The target is a NIF system FeS cluster assembly NifU C-terminal domain-containing protein from Actinomycetes.

Target sequence: MSELVDSATVDAALLQFTEMMATDGYVLSWSLSGEAAVVVRIDATADACADCLVPKPVIEAIMASALESTPYSLDHVVLPAGGH

Starting nanobody, numbered sequentially along its chain: QVQLQESGGGLVQPGGSLRLSCIASGRTSSVYFMGWFRQVPGKERTFVSGISGIKGTTYYVNSVKGRFTISRDRAKNTVYLQMNSLKPEDTAVYYCAAWDGETDEEYWGQGTQVTVSS

Every structure and binding outcome described here is computed, and none has been measured.

## Substitutions T58→I and Y59→S

The first variant combines T58→I and Y59→S in the binder's CDR2. Predicted binding is weaker than for the starting design, which serves as the reference.

Y59 lies against a hydrophobic patch formed by the target's F17, M20, V54 and I62. Serine reaches only I62, and I58 loses the marginal contact that threonine had with target M20. Elsewhere, binder I54 leaves target D51, and binder K65 loses its hydrogen bond to target Q16. Uncovering the patch is a plausible cause, although the two substitutions are not separated.

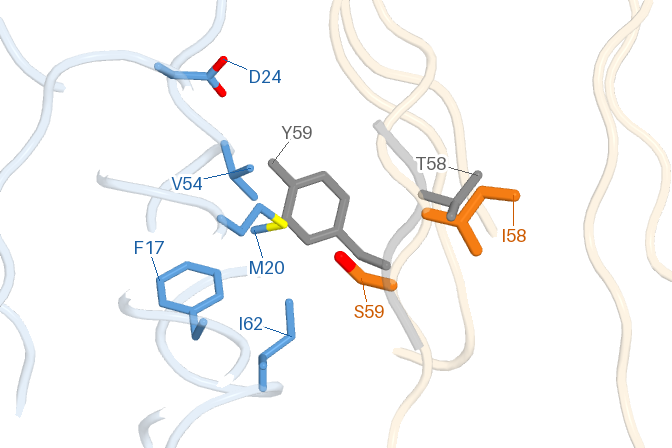
Y59→S and T58→I near target F17, M20, V54 and I62, with old side chains in gray, new ones in orange and target residues in blue. The close-ups each come from a single predicted structure, whose polar contacts are dashed; the discussion ignores those that don't recur across predictions.

## Substitutions I54→N, Y59→Q and W99→F

This variant makes I54→N and Y59→Q in CDR2 and W99→F in CDR3. Predicted affinity falls.

Binder I54 rests on the target's D51 and C52, whereas the polar asparagine finds no stable partner. Q59 is long enough to reach target M20, V54 and I62, but misses F17. F99 meets target P55 just as tryptophan does. The lost contacts point toward CDR2, without showing which substitution costs more.

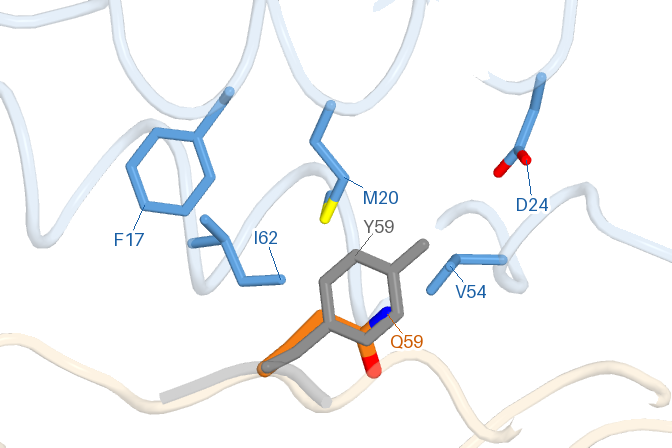
Y59→Q with target F17, M20, V54 and I62.

## Substitution F33→L

With F33→L alone, in CDR1, the modelled interaction gets much weaker.

In the reference, F33 sits against the target's V54, P55 and V58. With leucine, the nanobody cannot be placed reliably on the target, so there are no new contacts to interpret. Leucine is also hydrophobic, which suggests that this site needs the breadth or flat face of an aromatic ring.

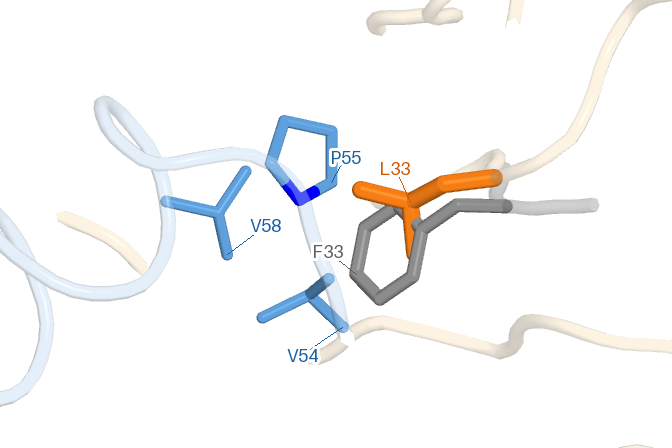
F33→L with target V54, P55 and V58.

## Substitutions F33→Y, T58→I and Y59→I

Here F33→Y in CDR1 accompanies T58→I and Y59→I in CDR2. Predicted affinity decreases.

Y33 preserves the ring and its contacts with target V54, P55 and V58. I59 covers target M20, V54 and I62 but falls short of F17, and I58 has no lasting contact. Binder W99 gains target V58, while the framework residues V61 and N62 lose their packing and backbone hydrogen bond, respectively, with target S65. Isoleucine may be an incomplete substitute for Y59, but the other substitutions could also contribute.

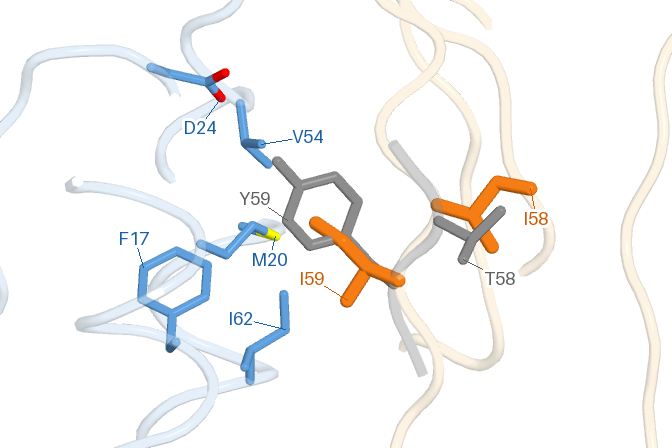
Y59→I and T58→I near target F17, M20, V54 and I62.

## Substitutions S52→Q, G53→F and K55→R

S52→Q, G53→F and K55→R all lie in CDR2. Predicted binding is stronger, and this variant becomes the reference.

Binder S52 makes no steady contact, but the longer glutamine hydrogen bonds to the backbone of target D51 and C52 and lies against C52 and V54. An amide suits such a loop because it can pair with exposed peptide groups. R55 keeps lysine's salt bridge to target D24 and its contact with C52, and adds a hydrogen bond to the backbone of T23. Position 53 has no stable target contact before or after. This variant alone cannot apportion the gain.

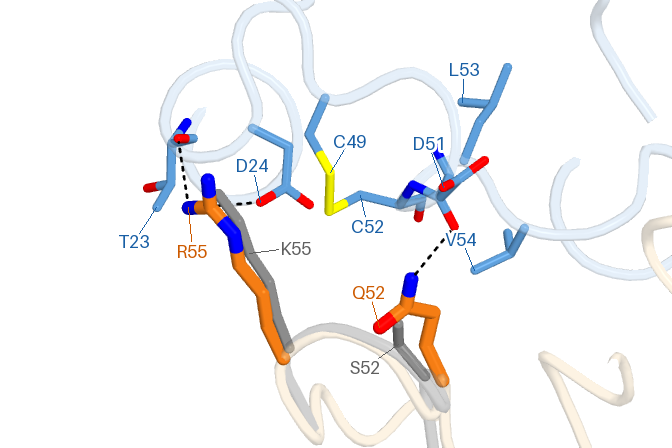
K55→R and S52→Q with target T23, D24, D51, C52 and V54.

## Substitution R55→K

R55→K restores the original lysine while retaining Q52 and F53. Predicted affinity is essentially unchanged, and the reference keeps R55.

The hydrogen bond to target T23 disappears, while the D24 salt bridge and C52 contact remain. That hydrogen bond therefore seems to add little, and the preceding gain probably comes from Q52, F53 or both. The contacts favor Q52, although an indirect effect of F53 on loop shape is possible.

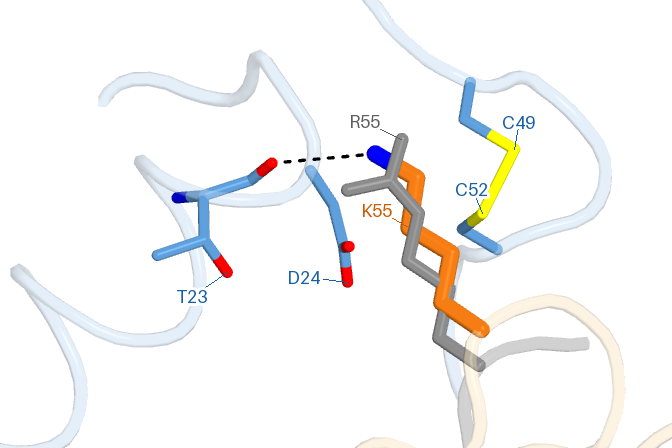
R55→K with target T23, D24 and C52.

## Substitutions Y32→L, I54→V and R55→I

This variant pairs Y32→L in CDR1 with I54→V and R55→I in CDR2. The modelled interaction gets weaker.

Binder Y32 touches target P55, whereas leucine meets D51 instead. The shorter valine at binder position 54 loses target D51 and C52. I55 still touches C52 but has no polar group for D24 or T23, and binder Q52 loses its hydrogen bond to D51. Poorer packing and the missing partner for D24 are both plausible costs.

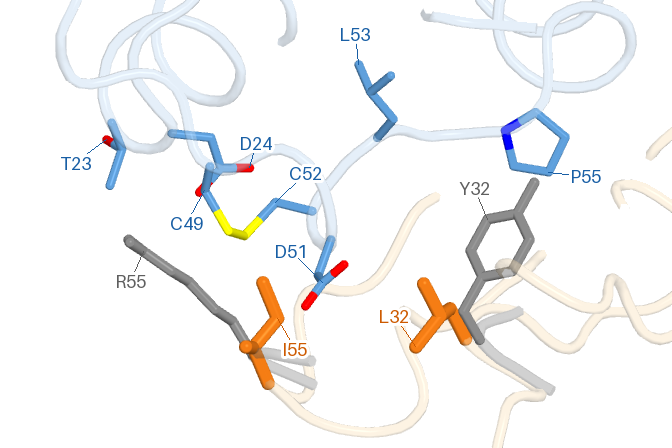
R55→I and Y32→L with target T23, D24, D51, C52 and P55.

## Substitutions R55→K and Y59→D

When R55→K is combined with Y59→D, predicted affinity falls.

Lysine again keeps target D24 and C52 while losing T23. Since that exchange is neutral by itself in the same reference, Y59→D is the likely cause. Aspartate retains only target I62, giving up F17, M20 and V54, and its short, charged side chain is a poor match for a hydrophobic surface.

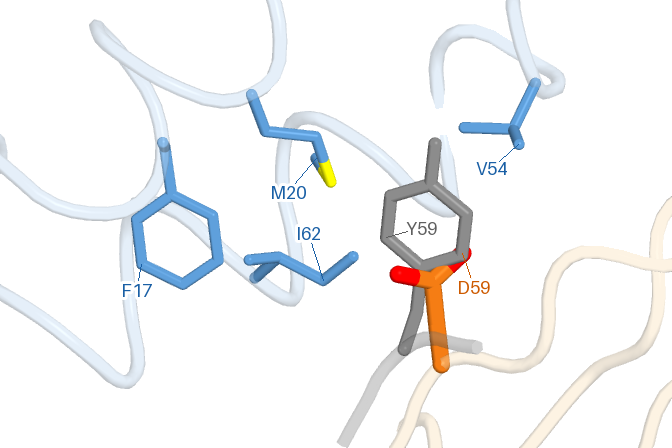
Y59→D with target F17, M20, V54 and I62.

## Substitution T57→F

The next variant carries only T57→F, in CDR2. Predicted affinity rises, making this the new reference.

Threonine only grazes target M20, while the phenyl ring lies against both M20 and T23. Binder R55 shifts its packing from target C52 to T23, and binder Q52 loses its hydrogen bond to D51. Covering more of the target helix apparently outweighs those losses, consistent with the way methionine's flexible side chain fits against aromatic rings.

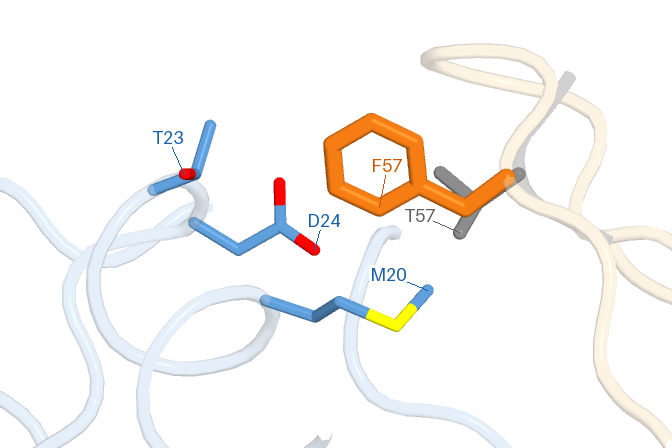
T57→F with target M20, T23 and D24.

## Substitution D104→L

D104→L changes CDR3, and predicted binding is weaker.

Aspartate just brushes H84, the target's last residue, while leucine makes fuller contact with it. Meanwhile, binder R55 loses its hydrogen bond to target T23. That bond appeared dispensable earlier, so the contacts do not clearly explain the result.

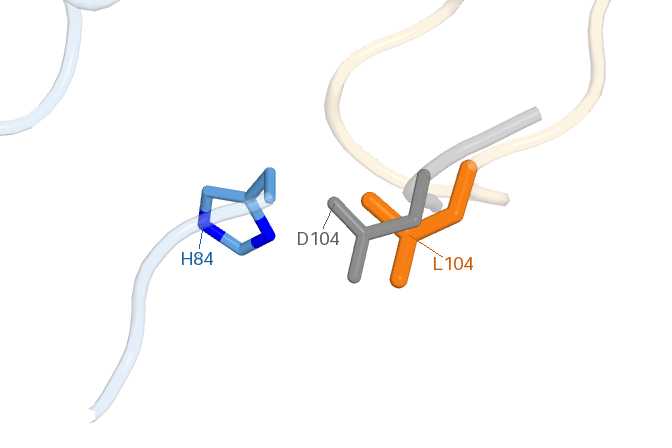
D104→L with target H84.

## Substitutions Y32→H and R55→N

This variant introduces Y32→H in CDR1 and R55→N in CDR2. Predicted affinity increases, and both substitutions pass into the reference.

Binder position 32 trades target P55 for D51. N55 gives up arginine's contacts with target T23 and replaces the D24 salt bridge with a hydrogen bond, while regaining C52. Binder Q52 also recovers its hydrogen bond to the D51 backbone.

A positive charge at position 55 is thus not required in this setting. The compact amide may let CDR2 settle better against the target loop, but its contribution cannot be separated from that of H32.

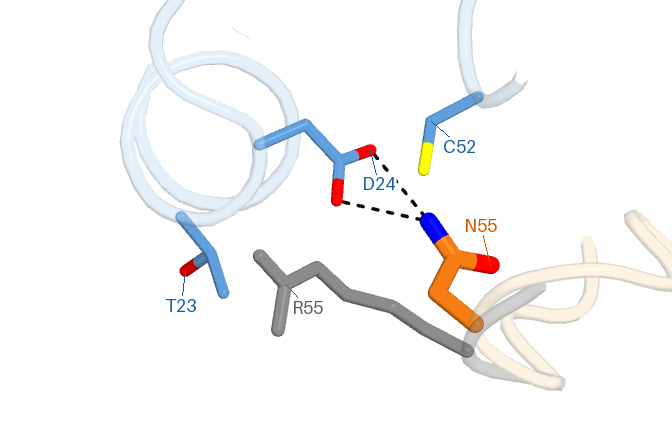
R55→N with target T23, D24 and C52.

## Substitution F57→V

With F57→V, the modelled interaction gets weaker.

Valine loses target T23 and only skims M20, much like the original threonine, which has a similar shape. Both comparisons at this position suggest that hydrophobicity is not enough: the side chain must also be large enough to reach the helix.

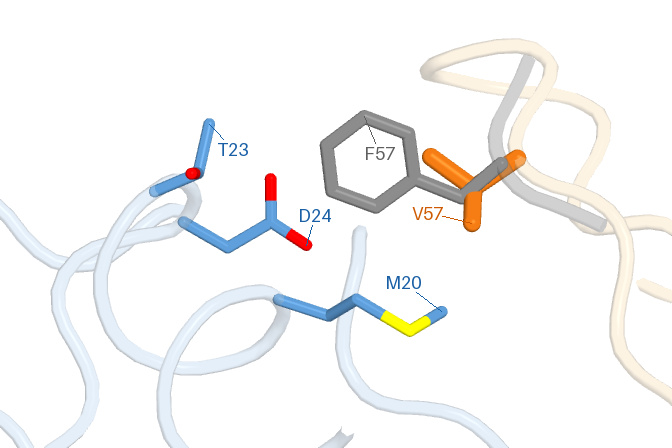
F57→V with target M20, T23 and D24.

## Substitution H32→N

H32→N leaves predicted binding about the same, so the reference retains histidine.

H32 rests against target D51, whereas asparagine hydrogen bonds to that residue's backbone. The two interactions appear interchangeable here, and a new hydrogen bond brings no evident advantage.

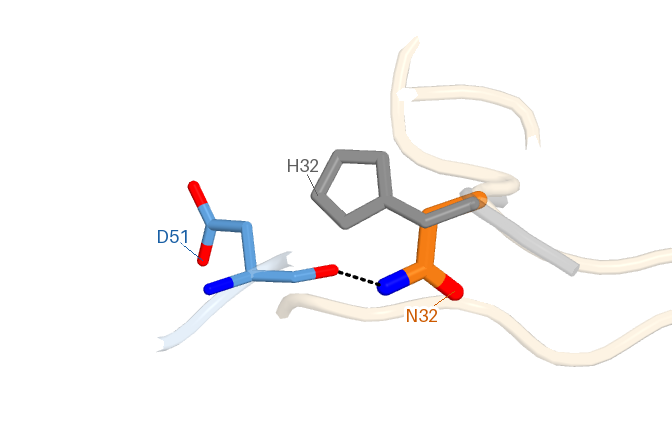
H32→N with target D51.

## Substitutions F33→G and I54→F

F33→G in CDR1 is combined with I54→F in CDR2. Predicted affinity falls sharply.

No dependable binding arrangement emerges. Glycine removes the ring that covers target V54, P55 and V58, while phenylalanine adds bulk where isoleucine meets target D51 and C52. The earlier F33→L result suggests that losing the ring could suffice, but F54 may also contribute.

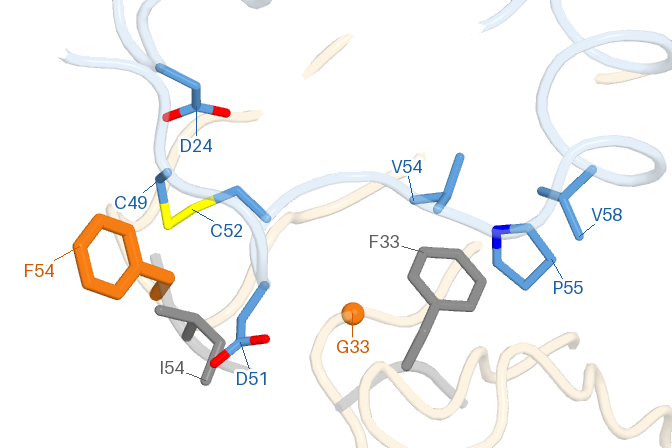
I54→F and F33→G with target D51, C52, V54, P55 and V58.

## Substitutions I54→F and N55→K

This variant makes the neighboring CDR2 substitutions I54→F and N55→K. Predicted binding is far weaker.

F54 keeps target D51 and C52 and adds C49. K55 touches target D24 and C52, forming a salt bridge where asparagine had a hydrogen bond. However, binder H32 and Q52 both lose their interactions with D51. Lysine is tolerated in earlier designs, so crowding by F54 is a reasonable suspicion, though it is not tested alone.

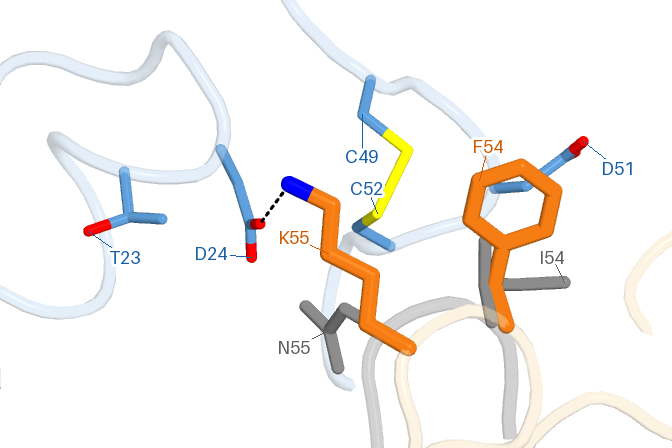
I54→F and N55→K with target D24, C49, D51 and C52.

## Substitutions F33→V and Y59→N

With F33→V in CDR1 and Y59→N in CDR2, predicted affinity decreases steeply.

The nanobody has no reliable placement on the target. The variant removes both the ring over target V54, P55 and V58 and the ring over F17, M20, V54 and I62. The result fits a need for aromatic coverage at these sites, without revealing each one's share.

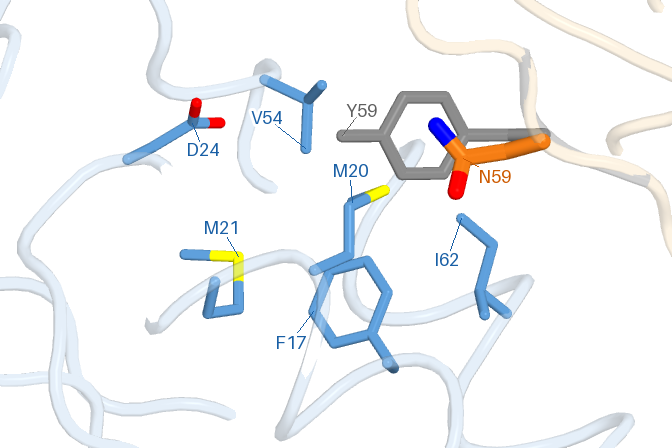
Y59→N with target F17, M20, V54 and I62.

## Substitutions N55→D, Y59→D and D104→S

Here N55→D and Y59→D in CDR2 join D104→S in CDR3. The modelled interaction gets much weaker.

D55 puts a negative charge near target D24, replacing a hydrogen bond with likely repulsion. D59 again touches only I62 of the hydrophobic patch, and S104 loses the faint contact with target H84. Charge repulsion and lost packing probably compound each other.

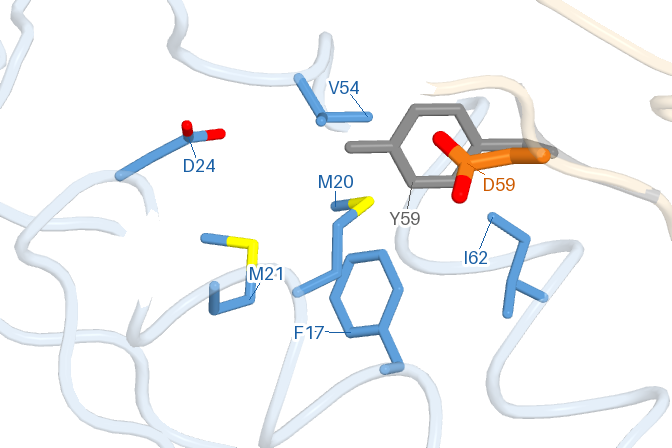
Y59→D with target F17, M20, V54 and I62.

## The resulting design

The best design is the reference established by Y32→H and R55→N. Relative to the start, it carries Y32→H, S52→Q, G53→F, K55→N and T57→F. Its predicted binding is far stronger, and its interface is modelled with confidence.

Final sequence: QVQLQESGGGLVQPGGSLRLSCIASGRTSSVHFMGWFRQVPGKERTFVSGIQFINGFTYYVNSVKGRFTISRDRAKNTVYLQMNSLKPEDTAVYYCAAWDGETDEEYWGQGTQVTVSS

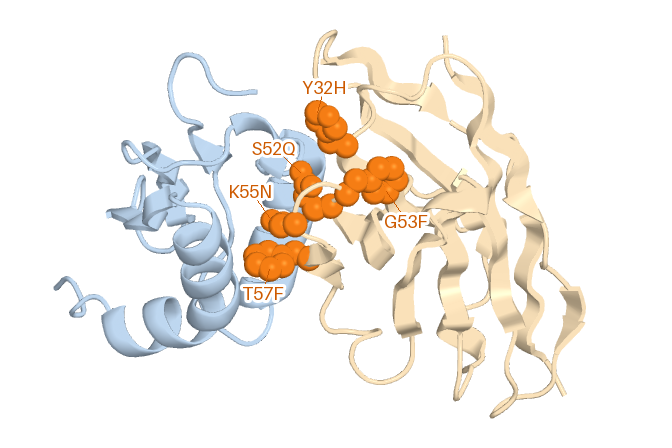
The final complex, with the target in pale blue, the binder in pale orange and side chains that differ from the start as orange spheres.

## What this target wants from a binder

The predictions favor aromatic side chains over the target's hydrophobic surface: binder F33 on V54, P55 and V58, binder Y59 on F17, M20, V54 and I62, and binder F57 on M20 and T23. Binder F47 and W99 extend this coverage, while framework V61, N62 and K65 meet target S65 and Q16, though none of these is tested alone.

Around target D51 and C52, the favored designs have glutamine at binder position 52 for backbone hydrogen bonds, isoleucine at 54 for packing, and histidine or asparagine at 32. Binder position 55 appears to need a hydrogen bond donor for target D24, which can be neutral.

The predictions argue against losing the rings at binder positions 33, 57 or 59, and against leucine at 104. With less certainty, because those substitutions occur only in combinations, they also disfavor replacing binder I54 or placing an acidic side chain beside target D24.